The target was a HIT family protein from a Nitrososphaeria archaeon.

Target sequence: MVDCVFCRIAEGQEWAAVVWSDDEHIAFMDRYPVSRGHTLVTTKRHYRDLLEMDENAAGRLFSAVLRVAKAIQRALSPAGINVLQNNGSAAGQVIFHAHVHIIPRYGNPGGSIFRAGRLNVTEAELEEVAALIRKHL

Starting nanobody (VHH) sequence: QVQLQESGGGLVQPGGSLRLSCAASGSILSFLQMGWYRQAPGKQRELVAAITLGGSTVYADSVKGRFTISRDNAKNTVYLQMNSLKPEDTAVYYCTALAILGPDQYWGQGTQVTVSS

This is the structural model for those sequences.
């Protein structure tokens, strides 16, 4: 039995500010975002990380990432976007269910994603951003 | 085609209660999440409460302890029990549903709730 918060979100057992869902993927706002619009794209099937996935599944995941990233660009007009995927705790992975971060950057603060802090936001604020991104899918 | 129909709004005195209902009709869909937003004059539409297919709930801080969301998955219906209503709760309340498959989020046309002496 796997006790995984991302599995619970994908199955509707735990709330998230969901941006998009299909039969393989779910995208939702990061609970403690680096920036406004920081979104996670994850598989509904539990893979521990990218290295457990076959090439076709990984390809479909990145296609979902692209779709969501374009919606974020249209909705929020960021100056840039980081796409980040961590494998293993040594690389900063905390939740062991394969997921891709899409992190909009607005030029303040600039610099490395590895030095960025996290924001405290409410669920209502996350849902407002999710709703805006959803309009641009 | 999915349609969401709200009911149960109206005029109520401060301290009173209302129960909103929202039923999905048209096609048969499973919804990952259903919920309620509200929009007061001159303000942005804001989340009031949401409930997942499995019963996990979220509430705006301003309504915690006063409002209760529930859903009947067999009827594709979501309810909002609103107790201890305040003038600040005056708004148009919108039902929403997020499809379990596809990118679609559906919205009702809204029901007016007015809390006034």
């Amino acid at each position: 039995m796997v006790d995984c918060v991302f599995c619970r979100i994908a199955e509707g057992q735990e709330w998230a500010a969901v941006v998009w869902s299909d039969d393989e993927h779910i995208a939702f706002m990061d609970r403690y975002p680096v920036s406004r619009g920081h979104t996670l794209v994850t598989t509904k099937r539990h893979y521990r990380d990218l290295l457990e996935m076959d090439e076709n599944a990984a390809g479909r995941l990145f296609s979902a990432v692209l779709r969501v990233a374009k919606a974020i660009q249209r909705a929020l007009s960021p100056a840039g976007i980081n796409v980040l995927q961590n494998n293993g705790s040594a690389a900063g992975q905390v939740i062991f269910h394969a997921h891709v971060h899409i992190i909009p950057r607005y030029g303040n603060p600039g610099g490395s994603i590895f030095r960025a802090g996290r924001l405290n936001v409410t669920e209502a604020e996350l849902e407002e951003v999710a709703a805006l991104i959803r309009k641009h899918l | 085609q999915v349609q969401l129909q709200e009911s149960g709004g109206g005029l109520v005195q401060p301290g009173g209660s209302l129960r909103l209902s929202c039923a999905a009709s048209g096609s048969i869909l499973s919804f990952l999440q259903m919920g309620w937003y509200r929009q007061a004059p001159g303000k942005q539409r804001e989340l009031v409460a949401a409930i997942t297919l499995g019963g996990s709930t979220v509430y705006a801080d301003s309504v915690k302890g006063r409002f209760t969301i529930s859903r009947d998955n067999a009827k594709n219906t979501v309810y909002l029990q609103m107790n201890s209503l305040k003038p600040e709760d005056t708004a148009v309340y919108y039902c929403t549903a997020l499809a379990i498959l596809g990118p679609d989020q559906y919205w009702g046309q809204g029901t007016q709730v007015t809390v006034s002496s």

Every structure and every effect on binding described here was computed rather than measured.

The first mutant made two substitutions, T52S and Q105L, in the starting nanobody, which served as the initial template. T52 in CDR2 had hydrogen-bonded to the backbone of target G12 and packed against G12 and W15, while Q105 in CDR3 had lain against target R134 and hydrogen-bonded to it. The pair was predicted to hurt binding and was dropped. No reliable pose emerged, so the new contacts were unknown, and neither substitution could be singled out.

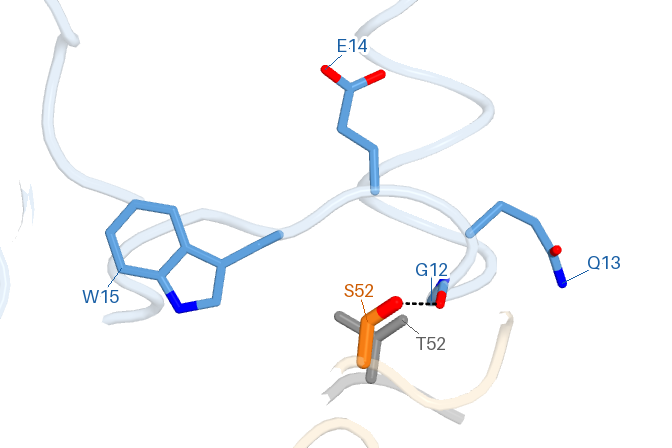
Binder T52S is shown with target G12, Q13, E14 and W15, with the old side chain in gray, the new one in orange and the target residues in blue. The close-ups each come from a single predicted structure, whose polar contacts are dashed; a bond that most other predictions lack is treated as absent in the text.

L32A shortened a CDR1 leucine that had only grazed target I9, A10, E11, G12, V18 and I26. Predicted binding went down relative to the template, and L32 stayed. The mutant could not be placed with confidence. Alanine may have been too small to fill the space or support the loop.

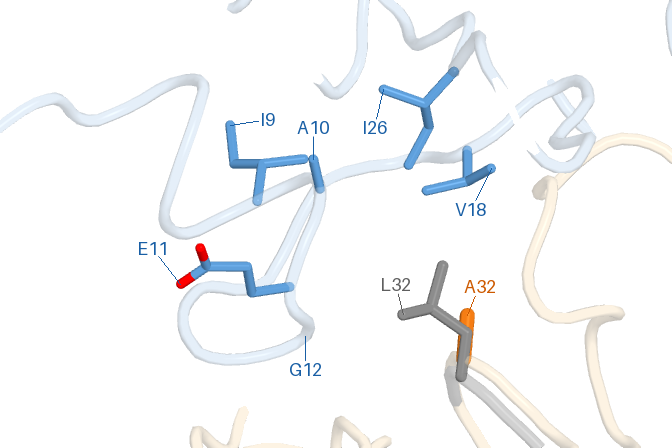
Binder L32A is laid onto the template's pose beside target I9, A10, E11, G12, V18 and I26.

V58L and P103S were tried together. V58 in CDR2 had rested on target W15 and E123, and P103 in CDR3 on target W20. The calculation suggested better binding, and this mutant became the template. L58 kept the same partners, while S103 touched target R134 and L137 as well as W20, although binder T52 lost its packing against target G12. The longer leucine may have covered W15 more fully, or removing proline may have let CDR3 settle closer. Their contributions were not separated.

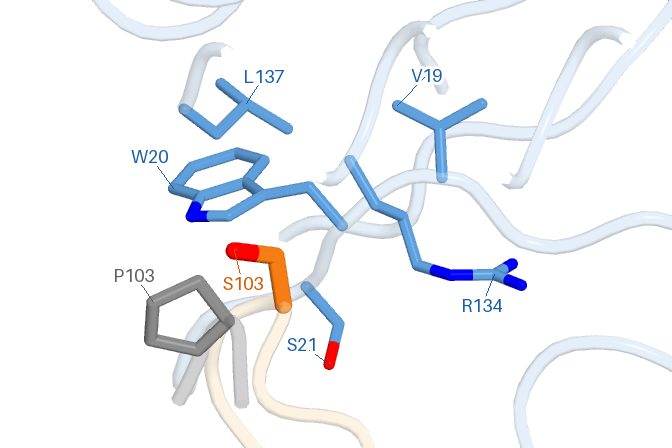
Binder P103S is shown with target V19, W20, S21, R134 and L137.

The next mutant combined L58T with G102I. L58 had packed against target W15 and E123, and G102 in CDR3 had shared a backbone-to-backbone hydrogen bond with S21, in a target strand. The pair was predicted to lower affinity sharply and was discarded, with no dependable pose to inspect. Threonine may have offered W15 too little nonpolar surface, and a branched side chain at 102 may have obstructed the backbone pairing.

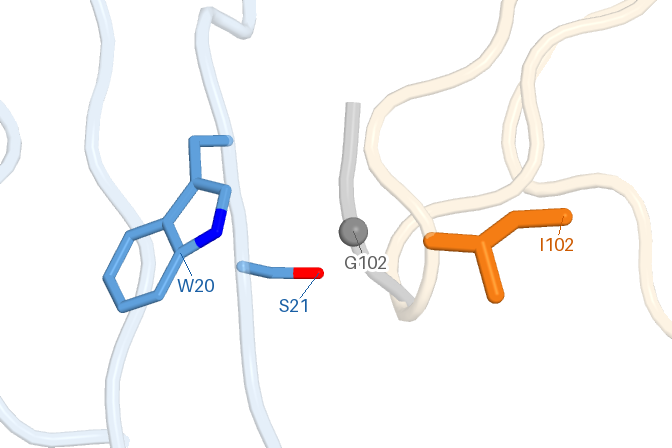
Binder G102I is laid onto the template's pose beside target W20 and S21.

Q105E put a negative charge on the CDR3 residue that had hydrogen-bonded to target R134. The modelled complex seemed far more loosely bound, so Q105 was retained. E105 did form a salt bridge with R134, but it also sat close to target E127. Repulsion between the two carboxylates probably outweighed the gain, a reminder to judge a new charge against all its neighbours.

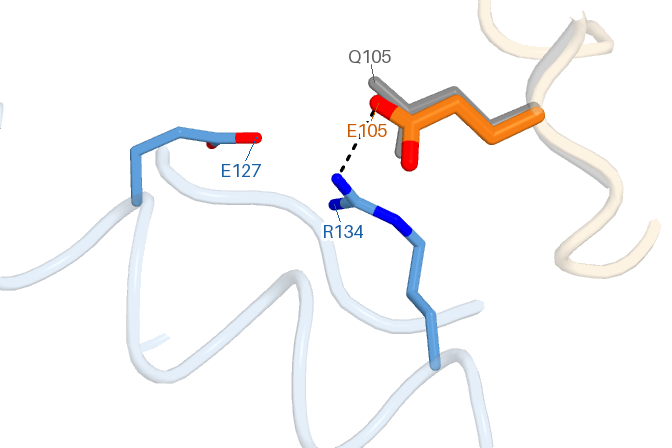
Binder Q105E is shown with target E127 and R134.

L32F and G54R enlarged two residues at once. In this template L32 had packed against target V18, and the backbone of G54 in CDR2 had hydrogen-bonded to that of target G12. The substitutions were predicted to hurt binding badly and were not kept. The binding geometry was left uncertain. Either large side chain could have crowded the surface around G12.

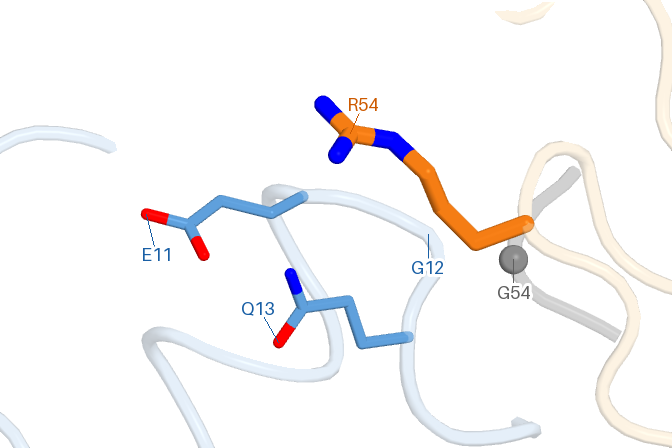
Binder G54R is shown with target E11, G12 and Q13.

L101F and S103Y brought two aromatic rings into CDR3, where L101 had touched target D22 and S103 had touched target W20, R134 and L137. Computed binding fell far below that of the template, which was retained. No trustworthy pose was found. Tyrosine may have been too bulky for the space serine occupied, though the phenylalanine could also have contributed.

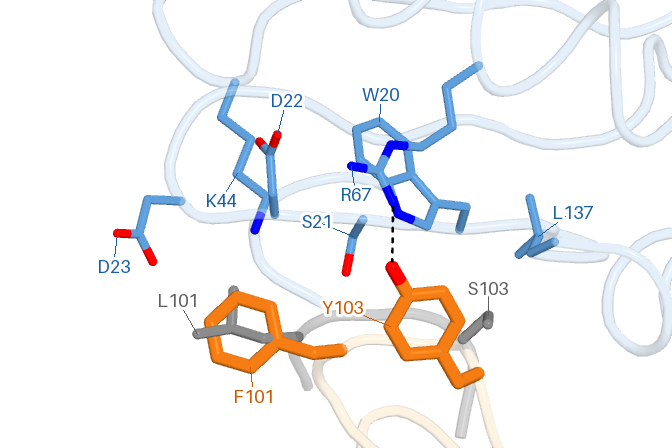
Binder S103Y and L101F are shown with target W20, S21, D22, D23, K44, R67 and L137.

L58D placed an acid where leucine had lain against target W15 and E123. Modelling suggested much poorer binding, and L58 stayed. Although the mutant had no well-defined pose, its chemistry offered a likely reason: aspartate would take nonpolar cover from W15 and bring a like charge near E123. A need for nonpolar surface here would also fit the earlier mutant containing L58T.

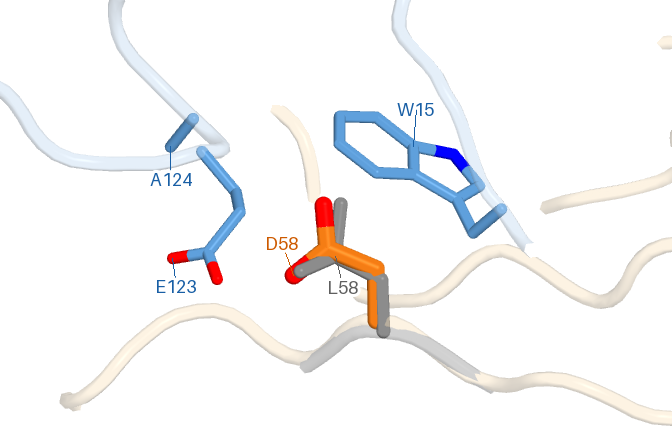
Binder L58D is laid onto the template's pose beside target W15, E123 and A124.

S56L replaced a CDR2 serine that had contacted target E14 and hydrogen-bonded to the backbone of target W15. The mutant was predicted to be strongly affinity-lowering and was set aside. Its contacts could not be established. Leucine has no side-chain hydrogen-bonding group, and it was probably too large for a position so close to the target backbone.

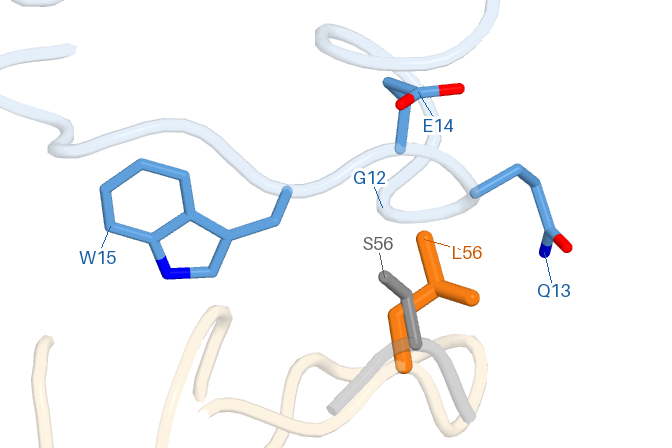
Binder S56L is shown with target G12, Q13, E14 and W15.

G54L was paired with L101H. G54 had made its backbone hydrogen bond with target G12, and L101 had leaned on target D22. The modelled complex seemed about as tightly bound as before, and the template was unchanged. L54 preserved the backbone bond and added packing against target G12 and Q13, while H101 traded D22 for packing and a hydrogen bond with target D23. The new contacts thus brought no clear predicted gain, though opposing effects of the two substitutions may have cancelled.

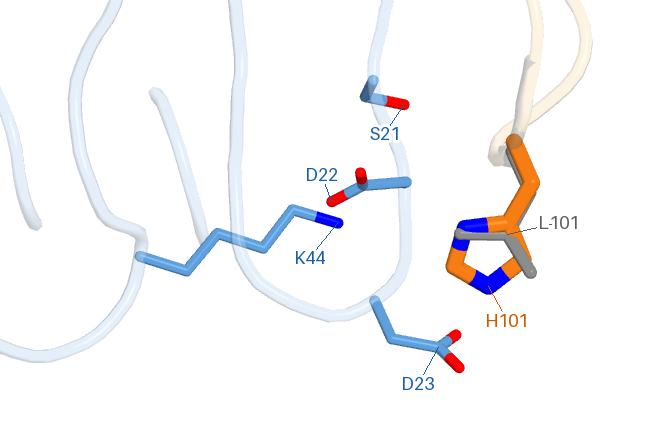
Binder L101H is shown with target S21, D22, D23 and K44.

T52S was then tried alone. In this template T52 had hydrogen-bonded to the backbone of target G12 and packed against W15. The substitution seemed not to matter for predicted binding and was not adopted. S52 kept both interactions, and neighbouring binder L53 gained packing and a backbone hydrogen bond with G12. The threonine methyl group was apparently dispensable in this setting.

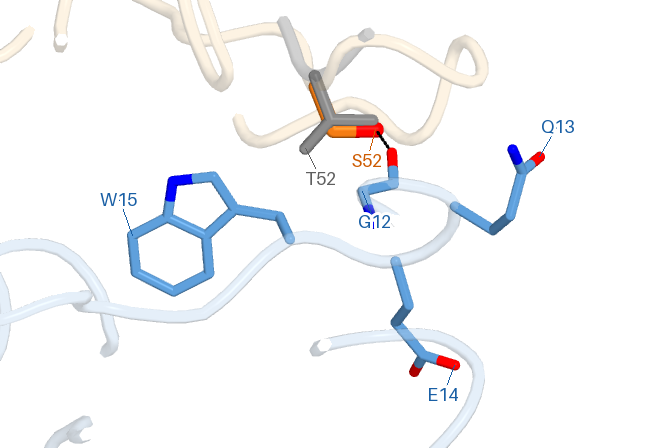
Binder T52S is shown with target G12, Q13, E14 and W15.

L53I moved the branch point of a CDR2 side chain that had only brushed target G12. Predicted binding rose, and the mutant became the template. I53 now packed against G12, and binder T52 regained its own packing there. Glycine leaves the target backbone exposed, and a side chain branching nearer the binder backbone may have fitted that surface more snugly.

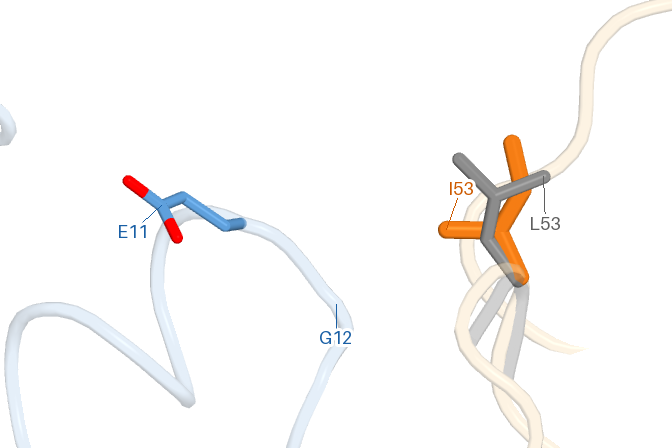
Binder L53I is shown with target E11 and G12.

S30K and I100L came together. S30 in CDR1 had made no lasting contact with the target, and I100 in CDR3 had hydrogen-bonded through its backbone to target S21. The calculation pointed to better binding, and both were carried forward. K30 still had no persistent partner and L100 kept the same bond, but binder framework residue Y37 regained a hydrogen bond to target E127 that had been present at the start. Contacts at the substituted positions did not explain the gain, which may have been indirect.

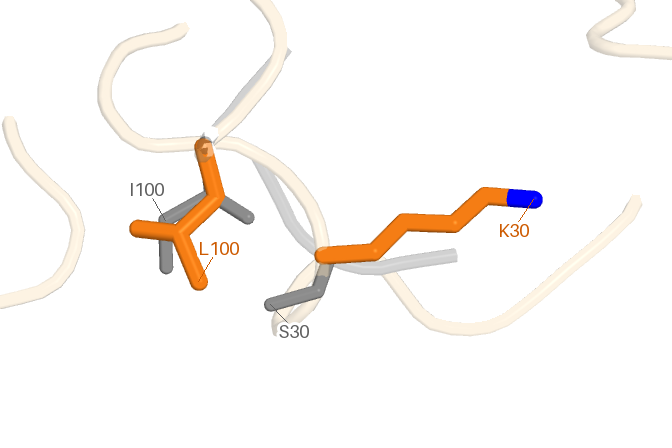
Binder I100L and S30K are shown, with no target residue close enough to be drawn.

L100S and S103W made one CDR3 residue smaller and another larger. L100 had supplied the backbone bond to target S21, and S103 had nestled against target W20, R134 and L137. The pair was predicted to reduce affinity greatly and was rejected. No convincing arrangement of the complex emerged. As with tyrosine, crowding at 103 was plausible, but the loss of leucine at 100 could have mattered too.

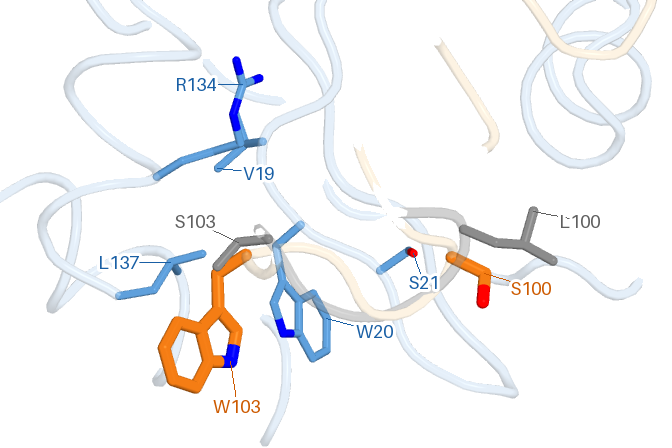
Binder S103W and L100S are shown with target V19, W20, S21, R134 and L137.

T52S was tried again on the updated template, where T52 had hydrogen-bonded to the backbone of target G12 and packed against both G12 and W15. The modelled complex seemed more loosely bound, so threonine stayed. S52 held on to G12 but lost W15. Binder S56 picked up packing against W15, while the bond between binder Y37 and target E127 disappeared. The methyl group appeared to matter more after the intervening substitutions, so a neutral result on one template did not transfer to another.

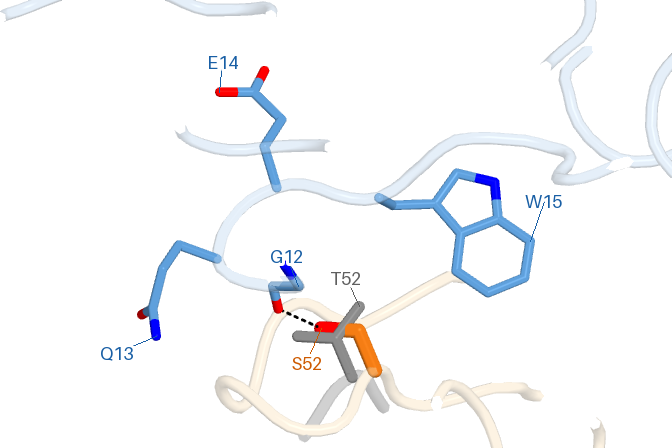
Binder T52S is shown beside target G12, Q13, E14 and W15.

S103F changed only the serine that had sat against target W20, R134 and L137. It was predicted to hurt binding severely and was dropped. The mutant could not be positioned reliably, but this time an aromatic residue at 103 was sufficient by itself for the loss. Limited room was the likeliest explanation, consistent with the tyrosine and tryptophan mutants and with the accommodation of proline and serine.

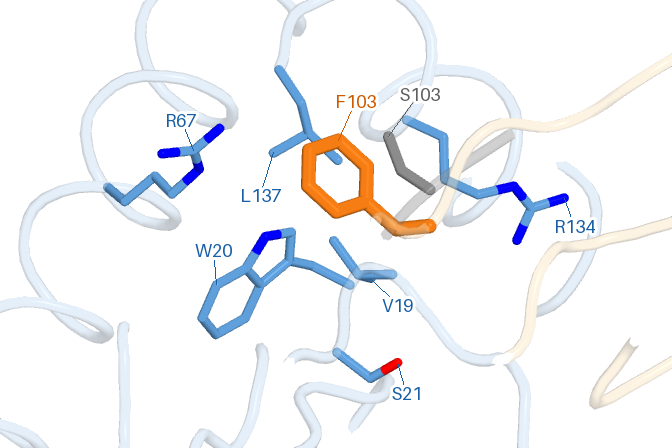
Binder S103F is shown with target V19, W20, S21, R67, R134 and L137.

L32Q introduced a polar side chain where leucine had packed against target V18. Predicted binding was roughly level with the template, which was kept. Q32 only skimmed target V18 and I26, binder Y37 lost its bond to target E127, and binder I53 lost its packing against target G12. These losses did not explain the unchanged outcome. Taken with the alanine and phenylalanine mutants, the result suggested that medium size mattered more at 32 than strict hydrophobicity.

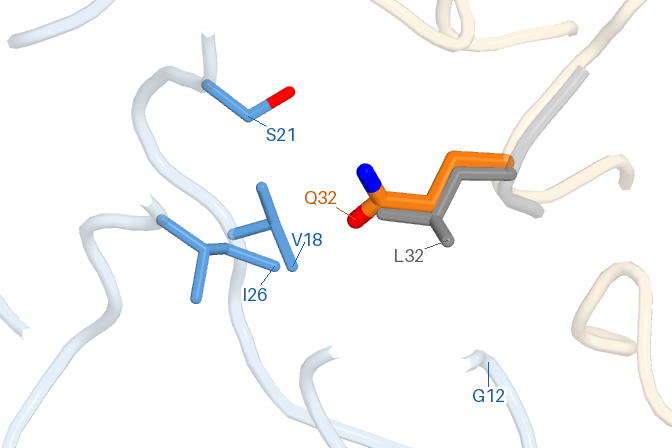
Binder L32Q is shown with target G12, V18, S21 and I26.

The best design overall carried S30K, L53I, V58L, I100L and P103S. It was predicted to bind far better than the starting nanobody, and its interface was modelled with confidence.

Final sequence: QVQLQESGGGLVQPGGSLRLSCAASGSILKFLQMGWYRQAPGKQRELVAAITIGGSTLYADSVKGRFTISRDNAKNTVYLQMNSLKPEDTAVYYCTALALLGSDQYWGQGTQVTVSS

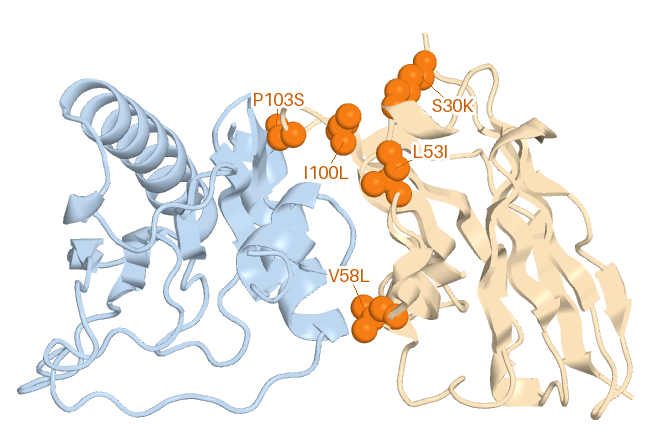
The whole final complex is shown with the target in pale blue, the binder in pale orange and the side chains that differ from the start as orange spheres.

The predictions favored a binder that fitted CDR2 closely against the target loop from G12 to A16. On the binder, this meant threonine at 52 for a hydrogen bond plus packing, isoleucine at 53, a backbone bond from 54, a small polar serine at 56, and a nonpolar residue such as leucine at 58 over target W15 and E123. In CDR1, Q33 hydrogen-bonded to target W15 and A16, and a medium-sized residue suited position 32 beside target V18. Binder framework residues Y37 and L47 met the target helix bearing A124 and E127, although they, like Q33, were never varied.

In CDR3, the favored design bonded to target S21 through the backbones of L100 and G102, with L98 against target V18 and R134 and L101 against target D22. It kept a small serine at 103 among target W20, R134 and L137, and a neutral glutamine at 105 to bond with R134. The clearest things to avoid were an aromatic ring at 103, an acid at 58 or 105 near the target's glutamates, leucine at 56, alanine at 32 and, in the final setting, serine at 52. Bulk at 102 and arginine at 54 were also suspect, though each was tested only alongside another substitution.